Student: The target is an AraC effector-binding domain-containing protein from unclassified Spirochaetota, possibly just one domain: MEYRLERGRSFVLVGMNFFGNPFQAAGAWDEDNEIGSLWKRLMAYLAEFPGAVEASPPGDPAWFEAHVMHPASAATGNYEVFIGAETRAPLEAPPAFVVKSLPARDYAVVSVEGADMAPGWEERLAADAVGRYGRALDRRWGLQRYDSRFTGLGDPGSTLEIWSPLAPGTEDGTAR

The starting binder is a nanobody: EVQLVESGGGLVQAGGSLRLSCVASGITIRAHLMAWYRQPPGNERDWVATILLRFTLYADSVKGRFTVSRDNAKNTLYLQMNSLEPEDTATYYCWDNYYKIWGQGTLVTVSS

Backbone model:
């Protein structure tokens, strides 16, 4: 897997979210999880209201899936999933949409195929960030970025990017 | 010059099939949310199908009969229409959500 470092990147995203455990199944596992349903909810809204949302990525059009930890996430298994795109017009978001602002961070960025997202891949990325950059992840969120290289999870050569925020610099950062 | 150009419409018997194409020029449609709409004669434009990443979504009236797909190498969106019915008669439009543009439309006429 090829890694790169993106420095000082912030995001203003417009999209939809839910809070919960996307893989919880009562009585039986369901192959359509809450994340897939979230993407379809976005698609259905835009089908009814074409052009209702200004989603203008700077430079390269892409879609993001953010996983955002909340204070109780470790204890409950519940977290926020957000999907959306970058916007230059956050105040024009319709009421059904939310604006997600992510603070500036350095990111360890890796391109992966769907098969590389086997169980334990998150911990593998955390270890790689320490090994490559000497820095822990900021575990409060992670991003999946889907651009023109993504054609489908099962498609040969189809890739997405995992954007893992690095904790702020370690020099005297705790001395404050 | 940014354009979407639909083609593949025509006259077809009920039960028949057509494949519509929407070729993008002056833009790249990869990773865009794209959709097909149709406007029956004398009626409003109705949503047909949407594609985004790995996901597709269909209007109830076309589920199981129509398939939307995208070929990024050819910069083309497709609509495969099977088991056509007279109620499918409409002008079909391609939509790109990122650029907020429509194609010119292609007429599909399904005869009894």
């Amino acid at each position: 897997m090829e890694y790169r470092l993106e420095r000082g990147r912030s995001f203003v995203l417009v999209g939809m979210n839910f809070f919960g455990n996307p893989f919880q199944a009562a009585g039986a596992w369901d192959e359509d999880n809450e994340i897939g349903s979230l993407w379809k909810r976005l698609m259905a809204y835009l089908a009814e209201f074409p052009g209702a949302v200004e989603a203008s990525p700077p430079g390269d059009p892409a879609w993001f899936e953010a996983h955002v930890m909340h204070p109780a996430s470790a204890a409950t298994g519940n977290y926020e999933v957000f999907i959306g795109a970058e916007t230059r017009a956050p105040l024009e978001a319709p009421p059904a949409f939310v604006v997600k602002s992510l603070p500036a961070r350095d990111y360890a960025v890796v391109s992966v195929e769907g098969a590389d997202m086997a169980p334990g891949w998150e911990e593998r990325l955390a270890a790689d960030a320490v090994g490559r950059y000497g820095r822990a992840l900021d575990r409060r969120w992670g991003l999946q970025r889907y651009d023109s290289r993504f054609t489908g999870l099962g498609d040969p050569g189809s890739t997405l990017e995992i954007w893992s925020p690095l904790a702020p610099g370690t020099e005297d950062g705790t001395a404050r | 010059e940014v354009q979407l150009v639909e083609s593949g419409g025509g006259l077809v018997q009920a039960g028949g099939s057509l494949r519509l194409s929407c070729v993008a020029s002056g833009i790249t449609i990869r990773a865009h949310l794209m959709a097909w709409y149709r406007q029956p004669p004398g009626n409003e434009r109705d949503w047909v199908a949407t594609i985004l990443l790995r996901f597709t979504l269909y209007a109830d009236s076309v589920k199981g009969r129509f398939t939307v797909s995208r070929d990024n190498a050819k910069n083309t969106l497709y609509l495969q229409m099977n088991s056509l019915e007279p109620e499918d008669t409409a002008t079909y439009y391609c939509w790109d959500n990122y650029y907020k543009i429509w194609g010119q439309g292609t007429l599909v006429t399904v005869s009894s």

Where do they meet?

Tutor: Numbering runs sequentially along each chain, without an antibody scheme. The binder's CDR2 lies against a target helix bearing W39, K40 and M43. CDR1 reaches target P61, W63, D147 and S148, while CDR3 and nearby framework residues meet the target's stretch from A47 to P61. All the structures and binding changes here are computed predictions, not measurements.

Student: I'm planning to introduce L57Y into the binder. What happens to binding?

Tutor: Predicted binding decreases sharply. In CDR2, L57 rests against target K40, M43 and A44. The tyrosine mutant cannot be placed reliably, so crowding against the helix is only a guess. The starting design remains our reference.

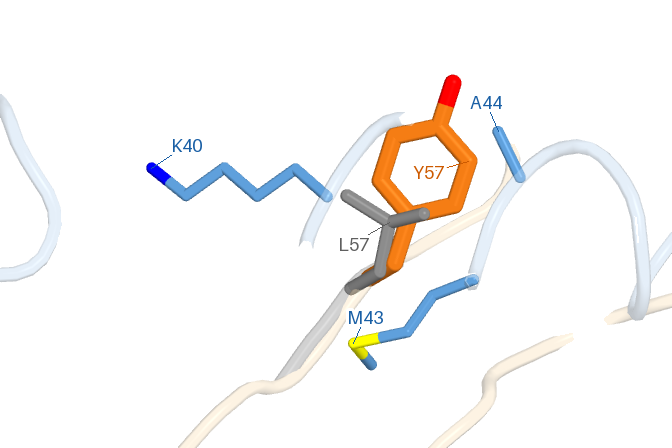
L57Y, with the old side chain gray, the new one orange, and target K40, M43 and A44 blue. Throughout, dashed lines are the polar contacts of just the one model drawn; only those that persist from model to model count as bonds in the text.

Student: Does the Y98I, K100H mutant hold on to the target more tightly?

Tutor: Seemingly not; its modelled grip loosens greatly. CDR3 position 98 still touches target P61, but H100 only grazes target G51 and loses the lysine's hydrogen bond to the target's V53 backbone. New contacts from binder Y99 to target P58 and G59 apparently cannot compensate. Neither mutation is kept.

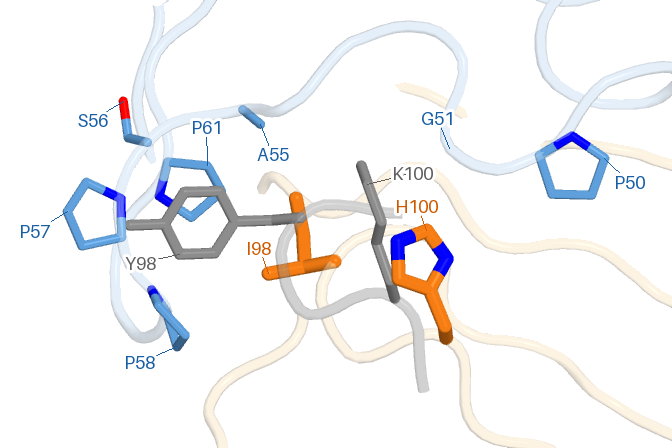
Y98I and K100H beside target G51, P58 and P61.

Student: If the binder carried F55Y, would its binding get stronger?

Tutor: Yes, it is predicted to get stronger, making this the new reference. Either ring in this CDR2 position covers target G36, W39, K40 and M43. Binder Y98 gains a hydrogen bond to the target's P57 backbone, but the local contacts don't explain why the added hydroxyl helps.

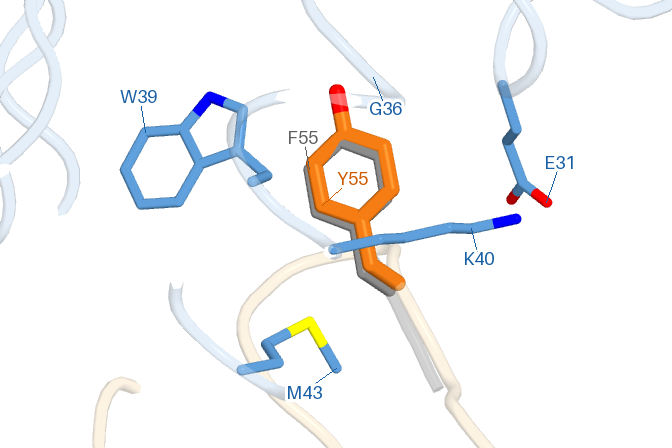
F55Y beside target G36, W39, K40 and M43.

Student: Does A31L damage binding?

Tutor: It does; predicted binding suffers badly, so alanine stays. In CDR1, A31 touches target D147 and hydrogen-bonds through its backbone to target W63. Leucine keeps both interactions and adds target P61 and S148. Perhaps a backbone held this close leaves too little room for a larger side chain.

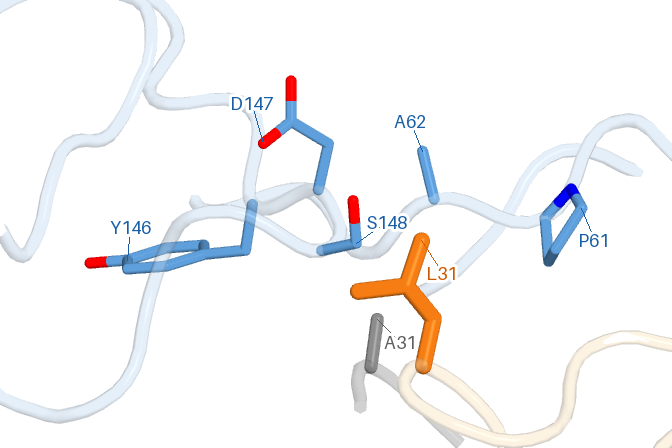
A31L beside target P61, D147 and S148.

Student: With T28N, would you call the result a stronger or weaker binder?

Tutor: Neither; the prediction is comparable to before, and the reference stands. T28 in CDR1 only brushes target S148, and asparagine finds no lasting partner, so this polar swap at the rim probably has little to alter.

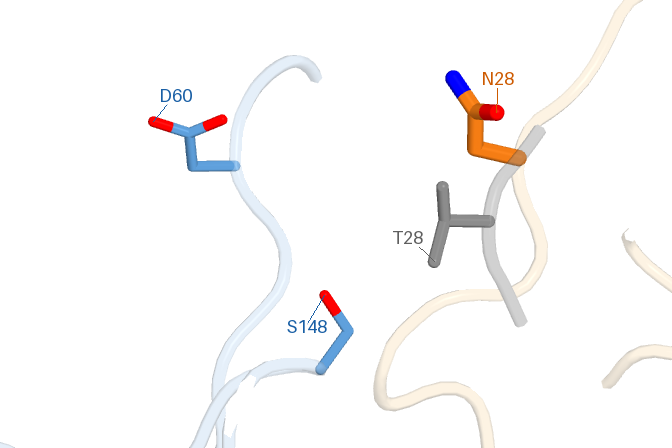
T28N beside target D60 and S148.

Student: Would T50F be preferred over the reference?

Tutor: No, the reference is expected to bind far better. In CDR2, T50 sits against target M43, whereas phenylalanine meets target A47 instead. Binder L33, Y37 and L57 also lose their respective contacts with target M43, P50 and K40, suggesting that the ring wedges the surfaces apart.

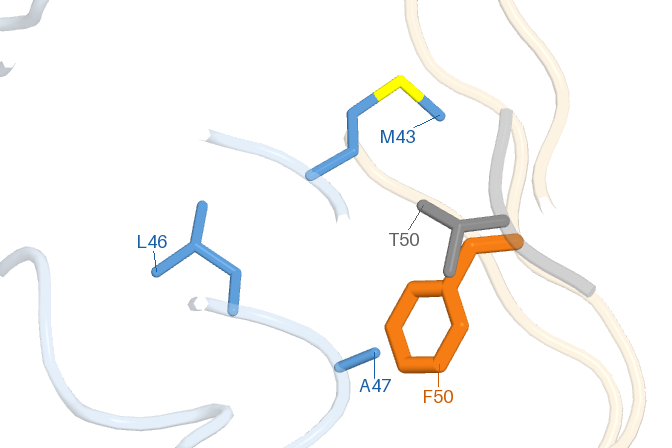
T50F beside target M43, L46 and A47.

Student: Suppose I introduce I51S. What happens to binding?

Tutor: Predicted binding stays put, and I51 is retained. Both side chains merely skim target M43, so this CDR2 position seems to contribute little directly, whether hydrophobic or polar.

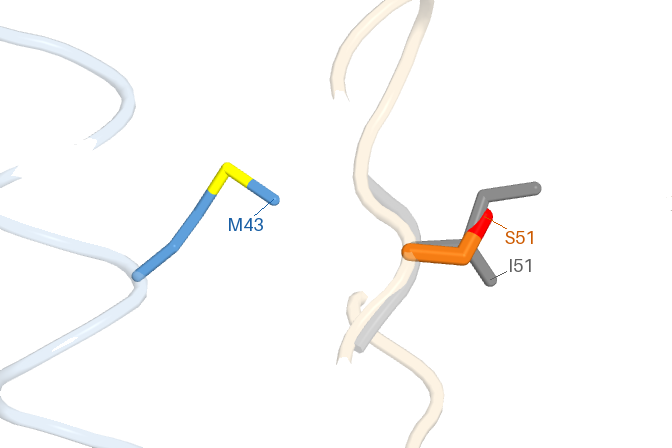
I51S beside target M43.

Student: Does the R54G, K100R mutant hold on more tightly?

Tutor: Seemingly not; its computed grip loosens, and the pair is dropped. Glycine gives up the CDR2 arginine's packing against target L153, leaving only glancing contacts. In the current reference, K100 forms a salt bridge with target E54. R100 hydrogen-bonds to the target backbone at G51 and V53 but lacks that bridge. Either loss could matter.

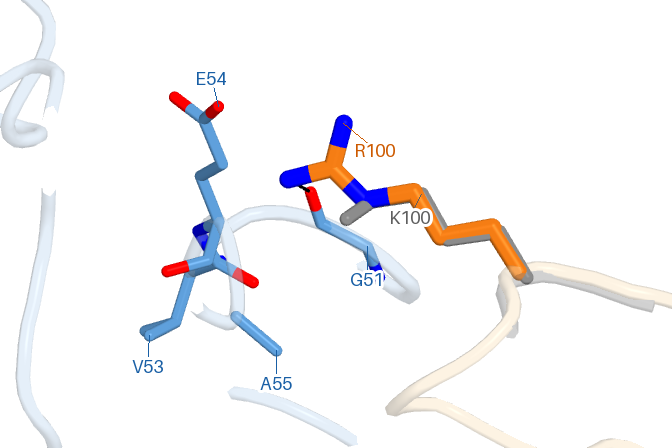
K100R beside target G51, V53 and E54.

Student: If the binder carried Y98I without K100H, would binding get stronger?

Tutor: No, it is predicted to weaken greatly, so tyrosine stays. The reference's Y98 touches target A55 and P61 and hydrogen-bonds to the target backbone at P57 and G59. Isoleucine keeps only the P61 contact. Its branched, nonpolar side chain may suit this loop's exposed backbone poorly.

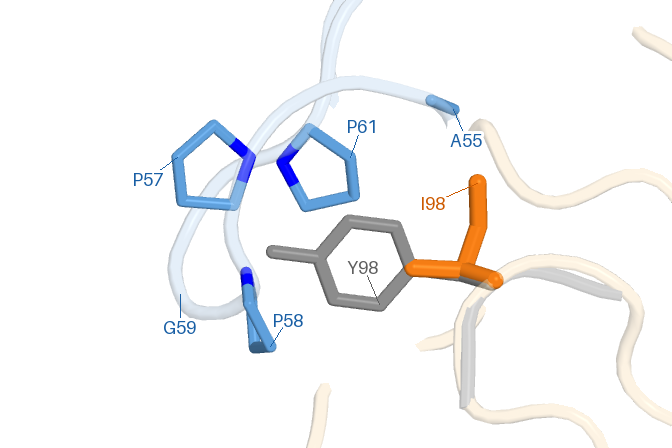
Y98I beside target A55, P57, G59 and P61.

Student: Assess whether H32Y with R54W damages binding.

Tutor: It does; modelled binding suffers severely, and neither is kept. Binder H32 and R54 lie against target P61 and L153, respectively. With both larger rings present, no dependable bound arrangement emerges, so contacts cannot tell us which is responsible.

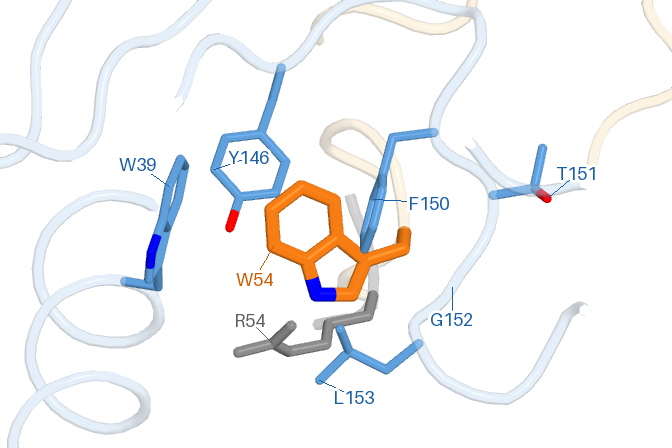
R54W beside target F150, G152 and L153.

Student: Would Y55L make a stronger or weaker binder?

Tutor: Much weaker, by prediction, so Y55 remains. Leucine still reaches target W39 and M43 and picks up E31, but loses G36 and K40. Binder L57 also loses target K40. A broad aromatic ring seems to cover this helix face better than a branched chain.

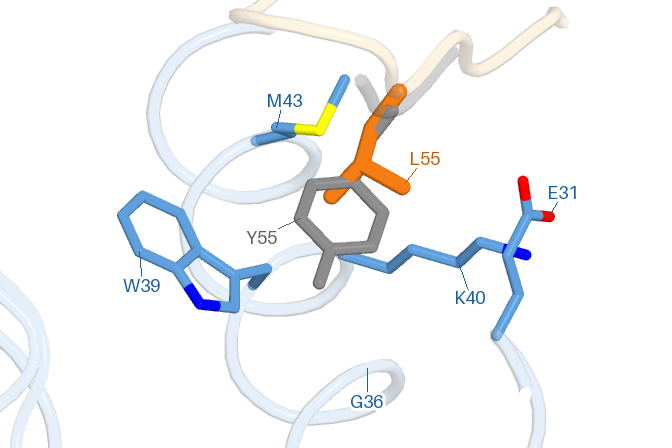
Y55L beside target E31, G36, W39, K40 and M43.

Student: Would R54Y be preferred for engaging the target?

Tutor: No, the reference is predicted to bind better. Tyrosine keeps the contact with target L153 and adds F150 and G152, while binder Y98 gains target P58. These contacts don't explain the decline; touching more residues is no guarantee of improvement.

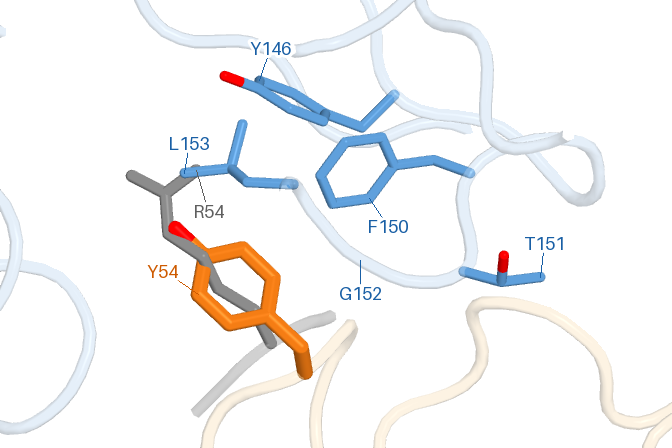
R54Y beside target F150, G152 and L153.

Student: I'm planning R30T together with R54Q. What happens?

Tutor: Predicted binding increases, and this mutant becomes the reference. T30 in CDR1 still meets target S148, and Q54 still meets target L153. Smaller, neutral side chains may suit these uncharged partners better than arginine, but the contacts are unchanged and neither mutation can be credited alone.

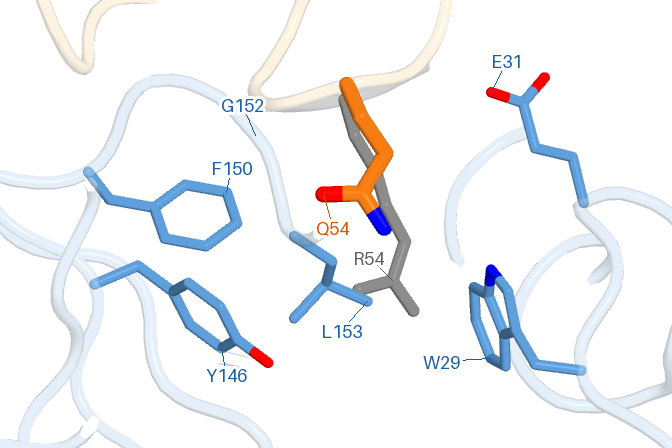
R54Q beside target F150, G152 and L153.

Student: Does the I51F, L52F, L53A mutant hold on more tightly?

Tutor: Seemingly not; its modelled grip is far looser, so all three are discarded. F51 stays marginal, and F52 keeps leucine's contacts with target W39, M43 and W63. A53 retains target F150 but no longer reaches W39 or Y146, and binder A31 loses its hydrogen bond to target W63. The mutations may underfill one part of this aromatic patch while crowding another.

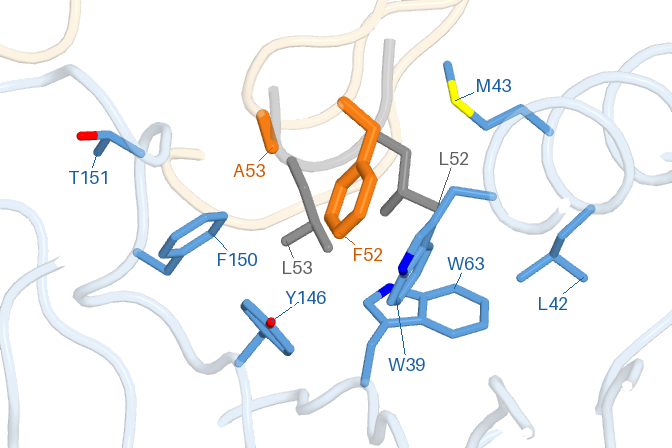
L52F and L53A beside target W39, M43, W63, Y146 and F150.

Student: If the binder carried M34L, Y98S and Y99L, would binding get stronger?

Tutor: Yes, it is expected to strengthen, and all three join the reference. Position 34 in CDR1 has no lasting target contact either way. S98 loses the hydrogen bond to target P57 but touches P58 and P61, and L99 reaches target P58, where Y99 had no stable partner. Binder I27 and L33 gain target G59 and W63, respectively, although L33 leaves M43. Binder N97 adds a hydrogen bond to the target's V53 backbone. The loops may settle differently as a group, so the credit cannot be divided.

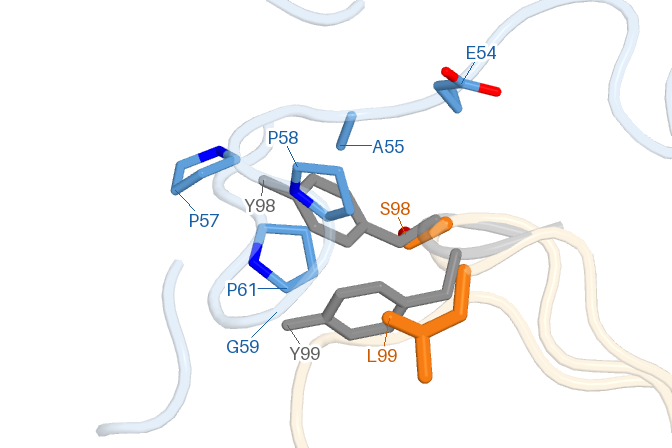
Y98S and Y99L beside target P57, P58 and P61.

Student: Does H32W damage binding?

Tutor: It does; computed binding suffers, so histidine stays. H32 touches target G59 and P61, whereas tryptophan touches A55 and P61. Binder I27 loses target G59, and binder S98 loses target P58 and P61, suggesting that the larger ring displaces its neighbours.

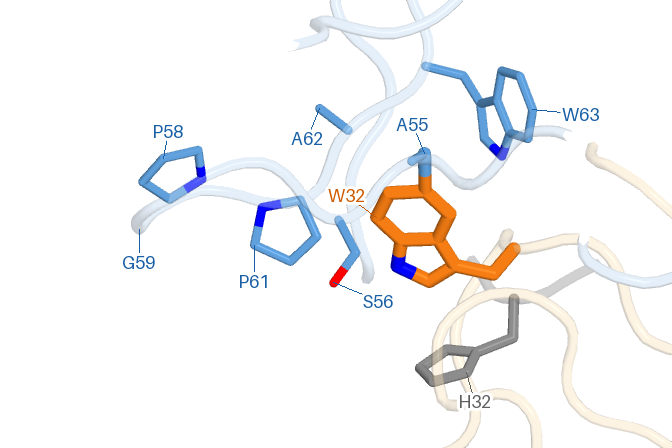
H32W beside target A55, P58, G59 and P61.

Student: Which design is best overall?

Tutor: The one carrying R30T, M34L, R54Q, F55Y, Y98S and Y99L. Its interface is confidently modelled, and it is predicted to bind far better than the start: EVQLVESGGGLVQAGGSLRLSCVASGITITAHLLAWYRQPPGNERDWVATILLQYTLYADSVKGRFTVSRDNAKNTLYLQMNSLEPEDTATYYCWDNSLKIWGQGTLVTVSS

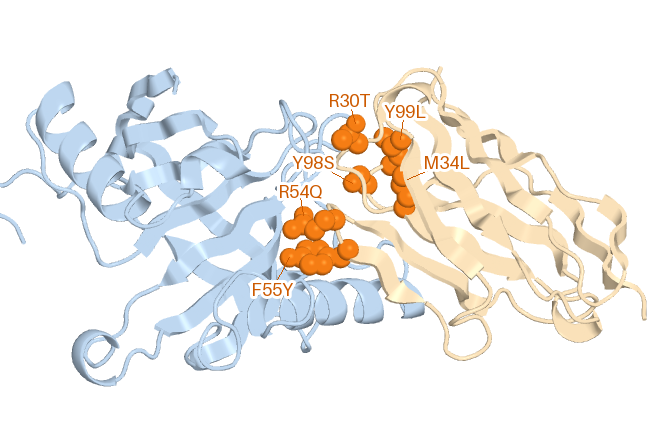
The final complex, with the target pale blue, the binder pale orange, and side chains that differ from the start as orange spheres.

Student: What does this target want from a binder?

Tutor: The predictions favor hydrophobic CDR2 packing on the target's helix and aromatic patch, around W39, M43, W63 and Y146. In the binder, that means leucines at 52, 53 and 57 and a ring at 55, preferably tyrosine. They favor small residues at 31 and 50, with A31's backbone bonded to target W63, and histidine at 32.

Along the target's P50 to P61 loop, the favored binder has N97 bonding to backbone, S98 and L99 against prolines, and K100 pairing with target E54. Neutral T30 and Q54 face the target's S148 to L153 loop. Support for those two, as for S98 and L99, comes only from combined mutations.

The predictions argue against extra bulk at binder positions 31, 32, 50 and 57, aromatic rings at 54, leucine at 55 and isoleucine at 98.